# Editing a minibinder against the Holliday junction resolvase RuvC

Target, RuvC from an unclassified Cloacibacillus: MRKEKEKKMSGKVTIGVDLGAKGGIAVLETATDKRLIVLLAAPAPRDAMELRALGEKLSLYFSEYRCRAYIEHVHAMPRQGVSSMFSFGRSVGIWEGFLGAWGVRCEYVAPQKWQKLTAPMAGLTTKDRSIRFAAAAFPNTPLVPKGARKPSDGIADALCIAYYGAKTREAAEQEAAK

Starting binder: SDEKLEKIAKKLKGMDPEEAEIIMRILKQAMEAVEENGDDKDPDEAAAAIDEILEDLLGLMEFIS

Computed backbone of the complex, before any changes:
């Protein structure tokens, strides 16, 4: 029984975060055979108590795995309203504070970088691209939150960001080992 | 587009099976979506849409492999 637990404690965990109230979080483990296992895919916490519960749920991974988080980098747009910019700034601060308190290194990803994953879907429709990629990459991971009737863009985006982060981590490690 | 399909097939043989399955699922979704959206379109438009999807798929395969 000791052997299976010890194998998992040496692994890598990649976290993807989609900002905003309708955003989400995805947590992927890289197995020893390089498969990406979804440990959690959930909507963004609605309040401090849900954020605390999230931290408790993930605490073992934060303490025993090599964790890295990838957060979508949000830019202010010329026509973006003040309320919208403030809301995204608050979301970034909450995630940075939460992850930083657990010692998790945060990387920032421009939307154009991770959205390349959905390029094959772009010629089909301008919407649902992340949902389609997430369904293909993680067919056993529910994208419809409890009580919802439709898949969550926030969960799907977070899964895409985490996938991108995990592959980027792998590529960087391979390059460094040369 | 037969050229791009052959290139995709060759790349799939060199990929890890799990990653290849992802590519196959994306390809299946894309083809089904083209059929759904292109039923009212002339065949040349459908062929061009498919060709663009295959090119984008090759780019994705390069990133994840």
């Amino acid at each position: 029984m000791r052997k299976e637990k010890e194998k998992k404690m040496s692994g890598k965990v990649t976290i993807g975060v989609d900002l905003g109230a309708k955003g989400g979080i995805a947590v992927l483990e890289t197995a020893t055979d390089k498969r990406l296992i979804v440990l959690l895919a959930a909507p963004a916490p609605r309040d401090a108590m849900e954020l605390r519960a999230l931290g408790e749920k993930l605490s073992l991974y934060f303490s025993e795995y090599r964790c890295r988080a990838y957060i979508e980098h949000v830019h202010a747009m010329p026509r973006q309203g003040v309320s919208s910019m403030f809301s995204f700034g608050r979301s970034v601060g909450i995630w940075e504070g939460f992850l930083g308190a657990w010692g998790v290194r945060c990387e920032y990803v421009a939307p154009q970088k991770w959205q390349k994953l959905t390029a094959p879907m772009a010629g089909l429709t301008t919407k649902d691209r992340s949902i389609r990629f997430a369904a293909a990459a993680f067919p056993n991971t529910p994208l419809v939150p409890k009580g919802a009737r439709k898949p969550s863009d926030g969960i799907a985006d977070a899964l895409c960001i985490a996938y991108y982060g995990a592959k980027t981590r792998e590529a960087a490690e391979q390059e460094a080992a040369k | 587009s037969d050229e791009k399909l052959e290139k995709i097939a060759k790349k799939l043989k060199g990929m890890d099976p799990e990653e290849a399955e992802i590519i196959m699922r994306i390809l299946k979704q894309a083809m089904e979506a083209v059929e759904e959206n292109g039923d009212d379109k002339d065949p040349d438009e459908a062929a061009a849409a498919i060709d663009e999807i295959l090119e984008d798929l090759l780019g994705l395969m390069e990133f994840i492999s």

All the structures, and every gain, loss or neutral effect described here, were computed rather than measured.

1. The first mutant made Asp56Gly and Leu57Tyr in the third helix of the starting binder, which served as the template, the best design so far. Both old residues rested on target Pro120, and Asp56 also on Ala119. Predicted binding moved sharply downward from the template's, and the mutant could not be placed reliably. The tyrosine may have crowded the rigid proline, though the two edits were not separated.

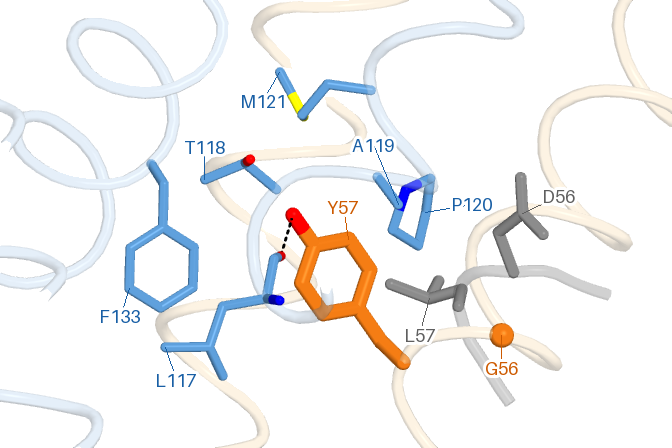
Leu57Tyr and Asp56Gly near Ala119 and Pro120, with old side chains gray, new ones orange and target residues blue. In every panel, a dashed line is a polar contact in that particular model; the discussion ignores those that don't recur across predictions.

2. Ala30Met and Ile64Trp enlarged binder residues that respectively grazed target Leu124 and lay against target Tyr163. The expected effect on affinity was detrimental. Met30 reached Leu124 properly and Trp64 stayed on Tyr163, but binder Phe63 lost target Lys167. The bulky indole may have displaced its neighbor.

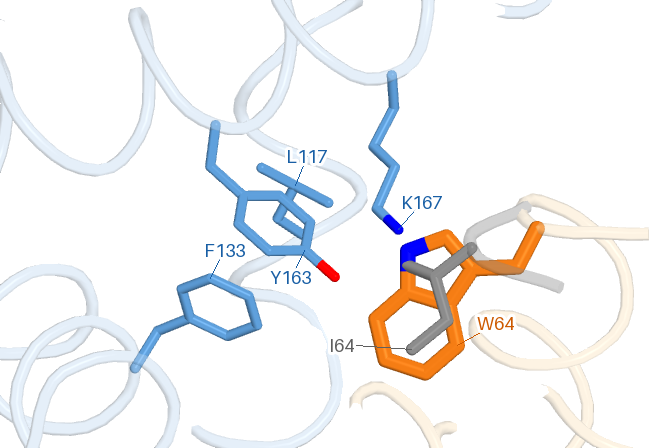
Ile64Trp near target Tyr163 and Lys167.

3. Ala30Phe and Ile64Glu changed the same binder positions, facing target Leu124 and Tyr163. The modelled interaction lost much strength against the template, and no dependable complex emerged. A stiff ring at 30 or a charge replacing the nonpolar contact at 64 could have been responsible.

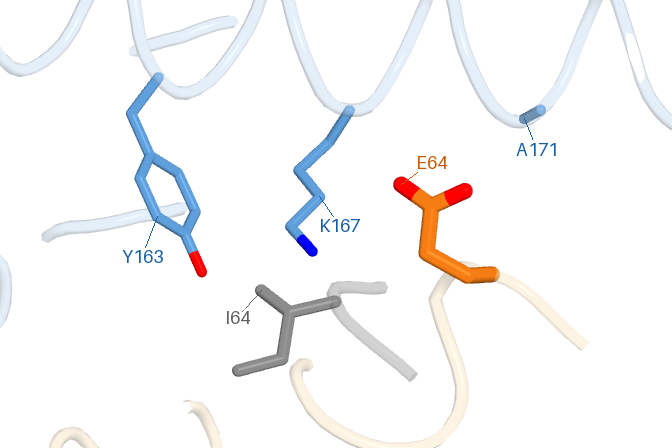
Ile64Glu, laid onto the template's pose, near target Tyr163, Lys167 and Ala171.

4. Arg25Leu and Ile26Met fell in the binder's second helix. Arg25 had hydrogen-bonded to the backbone of target Ala136 and touched Pro139, while Ile26 covered target Pro120, Met121 and Phe133. Affinity was estimated to be close to the template's, so the template stayed. Leu25 kept only Ala136 and Met26 let go of Met121. New packing elsewhere, including binder Ile22 on target Phe133 and Ala136, perhaps compensated.

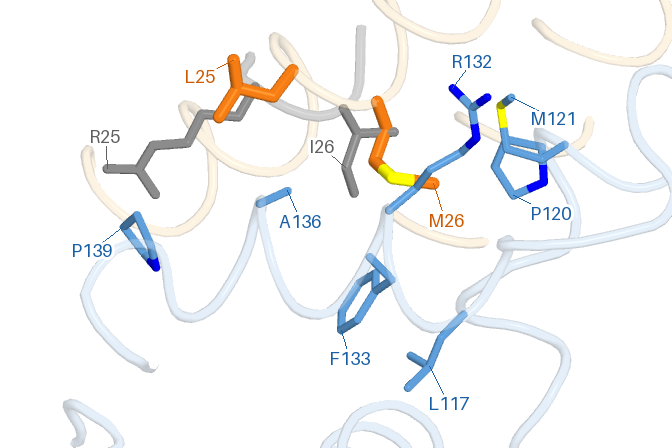
Ile26Met and Arg25Leu near target Pro120, Met121, Phe133, Ala136 and Pro139.

5. Ile26Val and Asp56Gly shortened the binder residue on target Pro120, Met121 and Phe133 and the one on Ala119 and Pro120. Predicted binding improved, and this mutant became the template. Val26 kept those partners, while Gly56 only brushed its own. Binder Glu18 gained a salt bridge to target Arg35 and binder Gln29 a hydrogen bond to Arg132, although binder Ile22 and Ile53 lost some packing. Less bulk, and one less charge beside nonpolar residues, may have let the helices seat better.

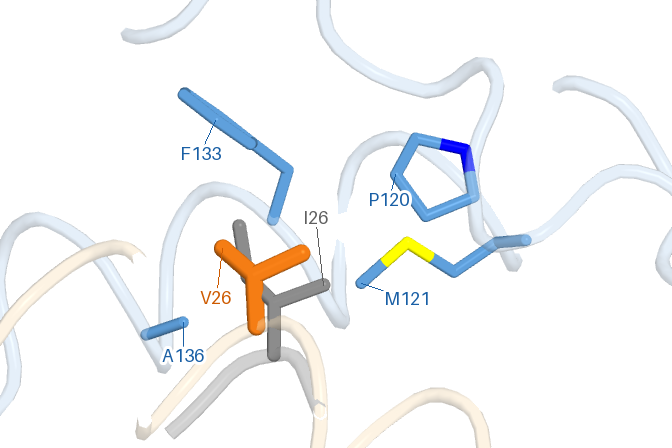
Ile26Val near target Pro120, Met121, Phe133 and Ala136.

6. Glu19His, Ile22Phe and Asn37Tyr came together. Binder Glu19 had formed a salt bridge with target Lys167, Ile22 sat on target Ala137, and Asn37 skimmed target Leu124. Computed binding moved downward. Phe22 spread onto target Phe133, Ala136 and Tyr163, and Tyr37 hydrogen-bonded to target Asp128. However, the salt bridge vanished, and binder Val26 and Leu60 lost target Phe133 and Leu117 respectively. The rings seemingly gained contacts at the expense of existing ones.

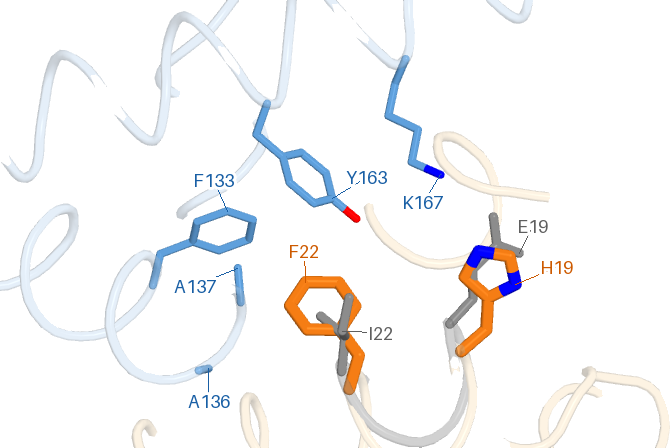
Ile22Phe and Glu19His near target Phe133, Ala137, Tyr163 and Lys167.

7. Glu36Phe replaced a binder acid paired with target Arg132, and Gly56Ile added a side chain beside target Ala119 and Pro120. The predicted effect on affinity was strongly detrimental. Phe36 found no lasting partner. Ile56 packed on Ala119 and Pro120, but binder Leu57 lost Pro120 and Leu60 lost target Phe133. The isoleucine probably acted as a wedge, compounding the loss of the salt bridge.

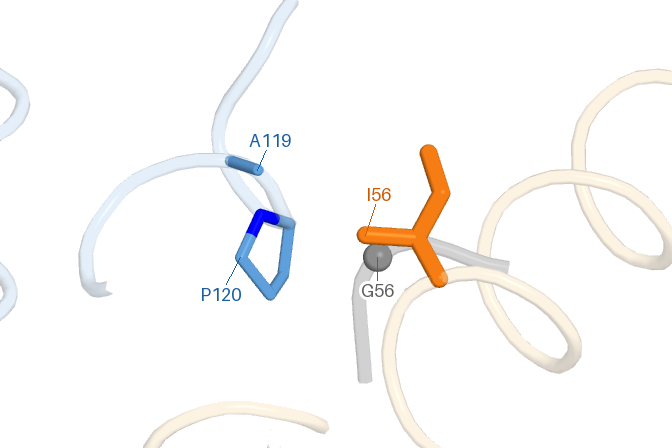
Gly56Ile near target Ala119 and Pro120.

8. Val26Trp and Leu60Lys altered binder residues that shared target Phe133, with Val26 also touching Pro120 and Met121, and Leu60 touching Leu117. The modelled interaction was far weaker than the template's, with no trustworthy binding arrangement. Tryptophan was plausibly too large for this hydrophobic patch, and burying a lysine there would be costly.

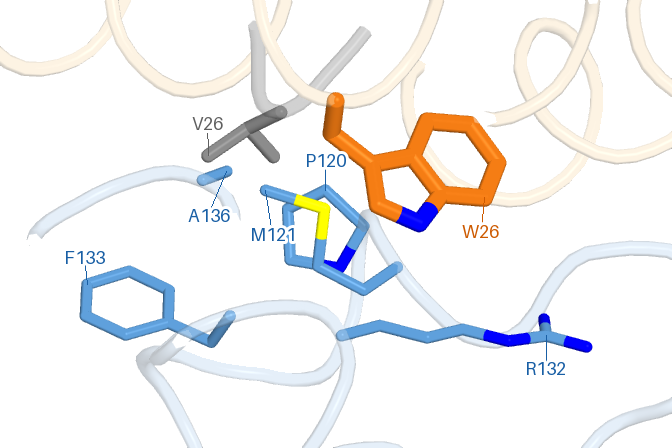
Val26Trp near target Pro120, Met121 and Phe133.

9. Arg25Leu returned alongside Gly56Tyr. Binder Arg25 had contacted target Ala136 and Pro139, and Gly56 lay just off target Ala119 and Pro120. Estimated affinity was much lower than the template's, and the mutant's placement was uncertain. Since Leu25 had been tolerated in mutant 4, the likelier cause was a lack of room for tyrosine.

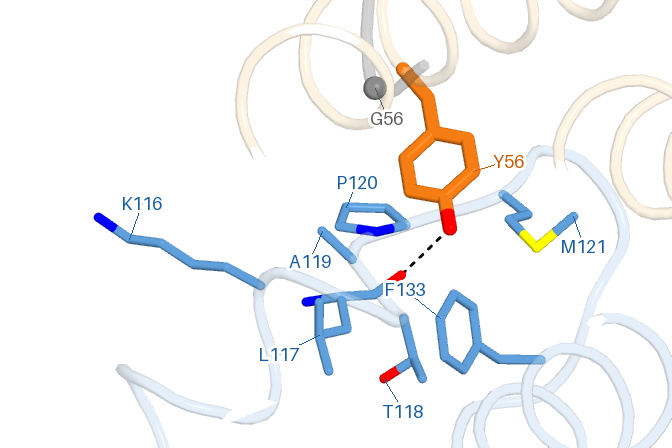
Gly56Tyr near target Ala119 and Pro120.

10. Glu19Asp shortened the binder acid paired with target Lys167, which also lay near target Glu170, and Ile22Thr trimmed the residue on target Ala137. Predicted binding improved, and both edits entered the template. Both contacts survived, and binder Gln29 reached target Ala136, though binder Glu18 lost its salt bridge. Asp19 no longer sat close to Glu170, so reduced repulsion may have helped, as may the smaller threonine.

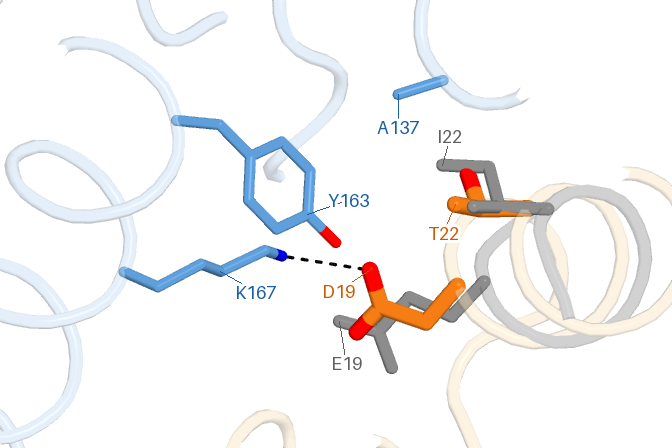
Ile22Thr and Glu19Asp near target Ala137, Tyr163 and Lys167.

11. Glu32Lys and Leu60Arg put positive charges where the binder had lightly touched target Arg132 and packed on target Leu117 and Phe133. Per the model, binding moved steeply downward, and no convincing complex formed. As in mutant 8, a charge at 60 probably suited the hydrophobic patch poorly. Repulsion from Arg132 may have contributed.

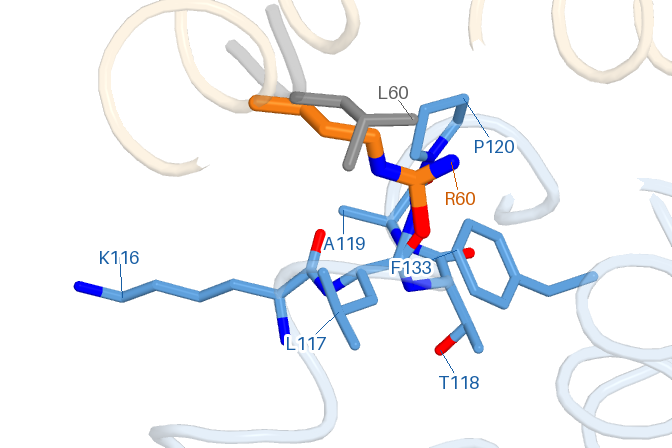
Leu60Arg near target Leu117, Pro120 and Phe133.

12. Thr22Ile restored the original binder residue over target Ala137, while Lys28Ala and Ala46Thr changed positions without stable target contacts. The expected effect on affinity was detrimental. Ile22 kept Ala137 and added target Tyr163, so lost contacts did not explain the decline. Threonine may have fitted better, or the other edits may have affected the binder's own helices.

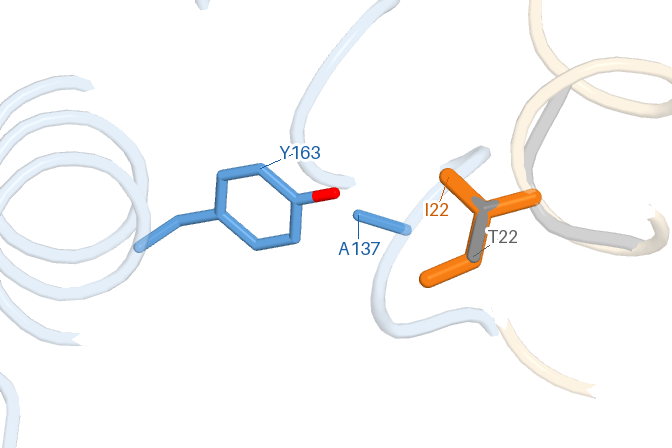
Thr22Ile near target Ala137 and Tyr163.

13. Glu18Asp and Thr22Met changed the binder residues resting on target Arg35 and Ala137 respectively. The predicted interaction lost strength against the template. Asp18 scarcely reached Arg35, while Met22 covered Ala137 and Tyr163. Once again a larger residue at 22 accompanied a decline, suggesting a preference for a small one, although the shortened acid could have shared the blame.

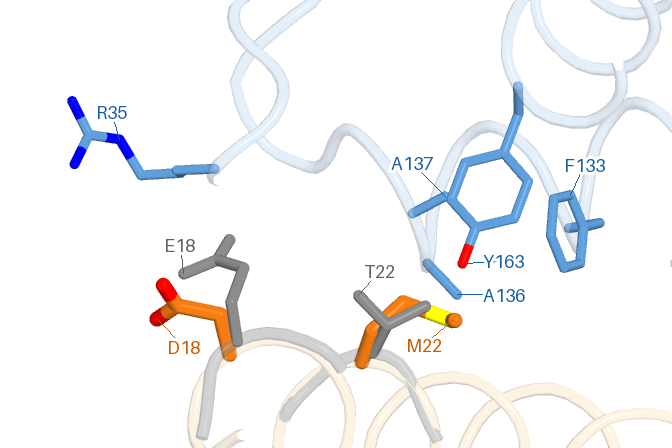
Thr22Met and Glu18Asp near target Arg35, Ala137 and Tyr163.

14. Gln29Glu, Ala33Val and Ala49Leu were combined. Binder Gln29 had hydrogen-bonded to target Arg132 and touched Ala136, Ala33 lay on target Leu124, and Ala49 had no regular partner. Affinity was estimated to be higher than the template's, and all three edits were kept. Glu29 formed a salt bridge with Arg132 and reached target Met121, Val33 added packing on Arg132, and Leu49 and binder Glu52 met target Ala122. Charge pairing and modest extra packing offered a likely explanation, though no single edit could be credited.

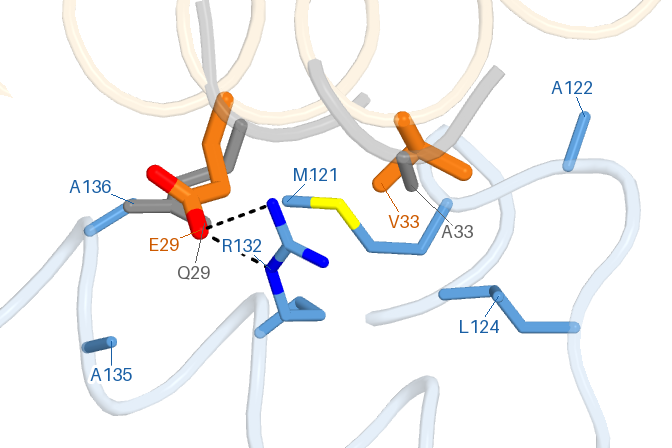
Gln29Glu and Ala33Val near target Met121, Leu124, Arg132 and Ala136.

15. Ile53Leu, Leu60Arg and Phe63Gln all lay in the binder's third helix. Ile53 had grazed target Pro120 and Ala122, Leu60 covered target Leu117, Pro120 and Phe133, and Phe63 lay against target Leu117, Tyr164 and Lys167. Predicted binding deteriorated greatly, leaving the mutant without a reliable position. Making both 60 and 63 polar probably stripped this helix of its main hydrophobic anchors.

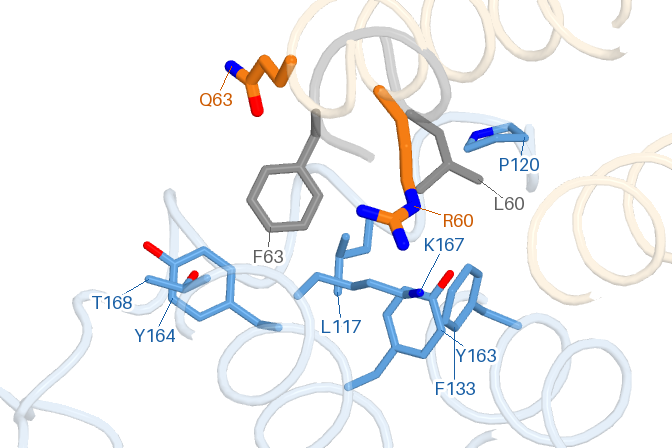
Leu60Arg and Phe63Gln, laid onto the template's pose, near target Leu117, Phe133, Tyr164 and Lys167.

16. Glu32Arg reversed a binder charge at the fringe of target Arg132, and Leu57Val shrank a residue on target Pro120. Computed binding moved neither up nor down appreciably, and the template stood. Val57 still met Pro120, and Arg32 came near Arg132 despite their like charges. This tolerance suggested that Leu60Arg had been the main problem in mutant 11.

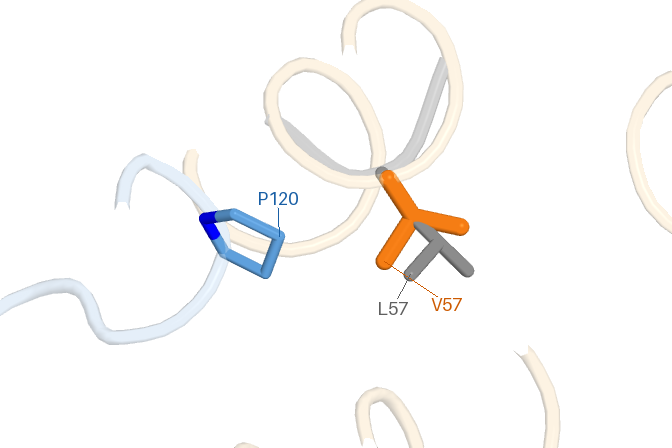
Leu57Val beside target Pro120.

17. Glu18Asp shortened the binder residue on target Arg35, and Gly38Ala changed one with no persistent target contact. Essentially no effect on affinity was expected, and neither edit was kept. Asp18 held on to Arg35, while binder Asp16 lost both its salt bridge to target Lys34 and its unfavorable closeness to Glu170, changes that may have offset each other. The result pointed toward Met22 as the liability in mutant 13, although the templates differed.

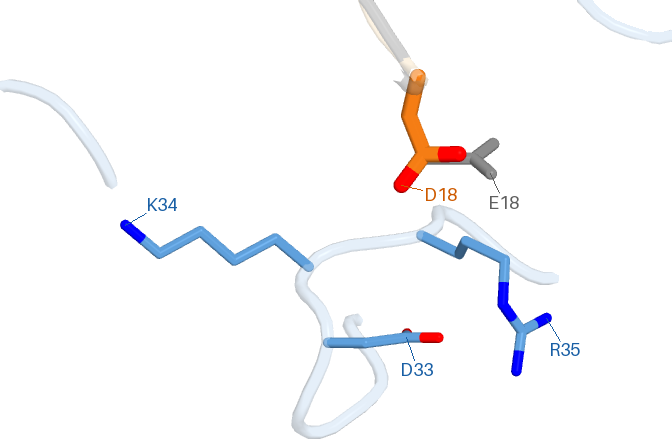
Glu18Asp near target Lys34 and Arg35.

The best design overall was mutant 14, predicted to bind far better than the start. It carried Glu19Asp, Ile22Thr, Ile26Val, Gln29Glu, Ala33Val, Ala49Leu and Asp56Gly.

Final binder: SDEKLEKIAKKLKGMDPEDAETIMRVLKEAMEVVEENGDDKDPDEAAALIDEILEGLLGLMEFIS

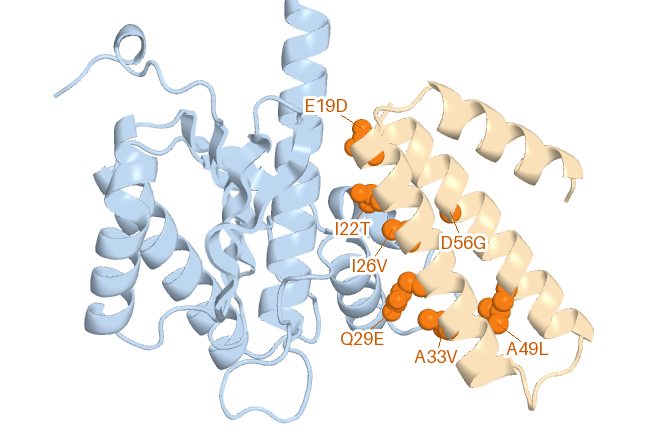
The whole final complex, with the target pale blue, the binder pale orange and side chains that differ from the start as orange spheres.

The predictions favored a close-fitting hydrophobic center, with binder Val26, Leu57 and Leu60 over the patch formed by target Leu117, Pro120, Met121 and Phe133. Binder Phe63 and Ile64 extended it toward target Tyr163 and Tyr164, while Val33 and Leu49 covered target Leu124 and Ala122. Small binder residues were preferred at two sites: threonine at 22 against target Ala137, and glycine at 56 beside target Ala119 and Pro120.

Around this center, the favored design set acids against the target's positive charges: binder Asp19 with Lys167, Glu29 and Glu36 with Arg132, Asp16 with Lys34, and Glu52 with Arg129. Binder positions 18 and 32 appeared more forgiving. Because edits always came in groups, individual preferences remained inferences, but the predictions argued against charge at binder position 60, bulk at 22 or 56, aromatic rings at 26, 30 or 57, and giving up the acids at 19 and 36.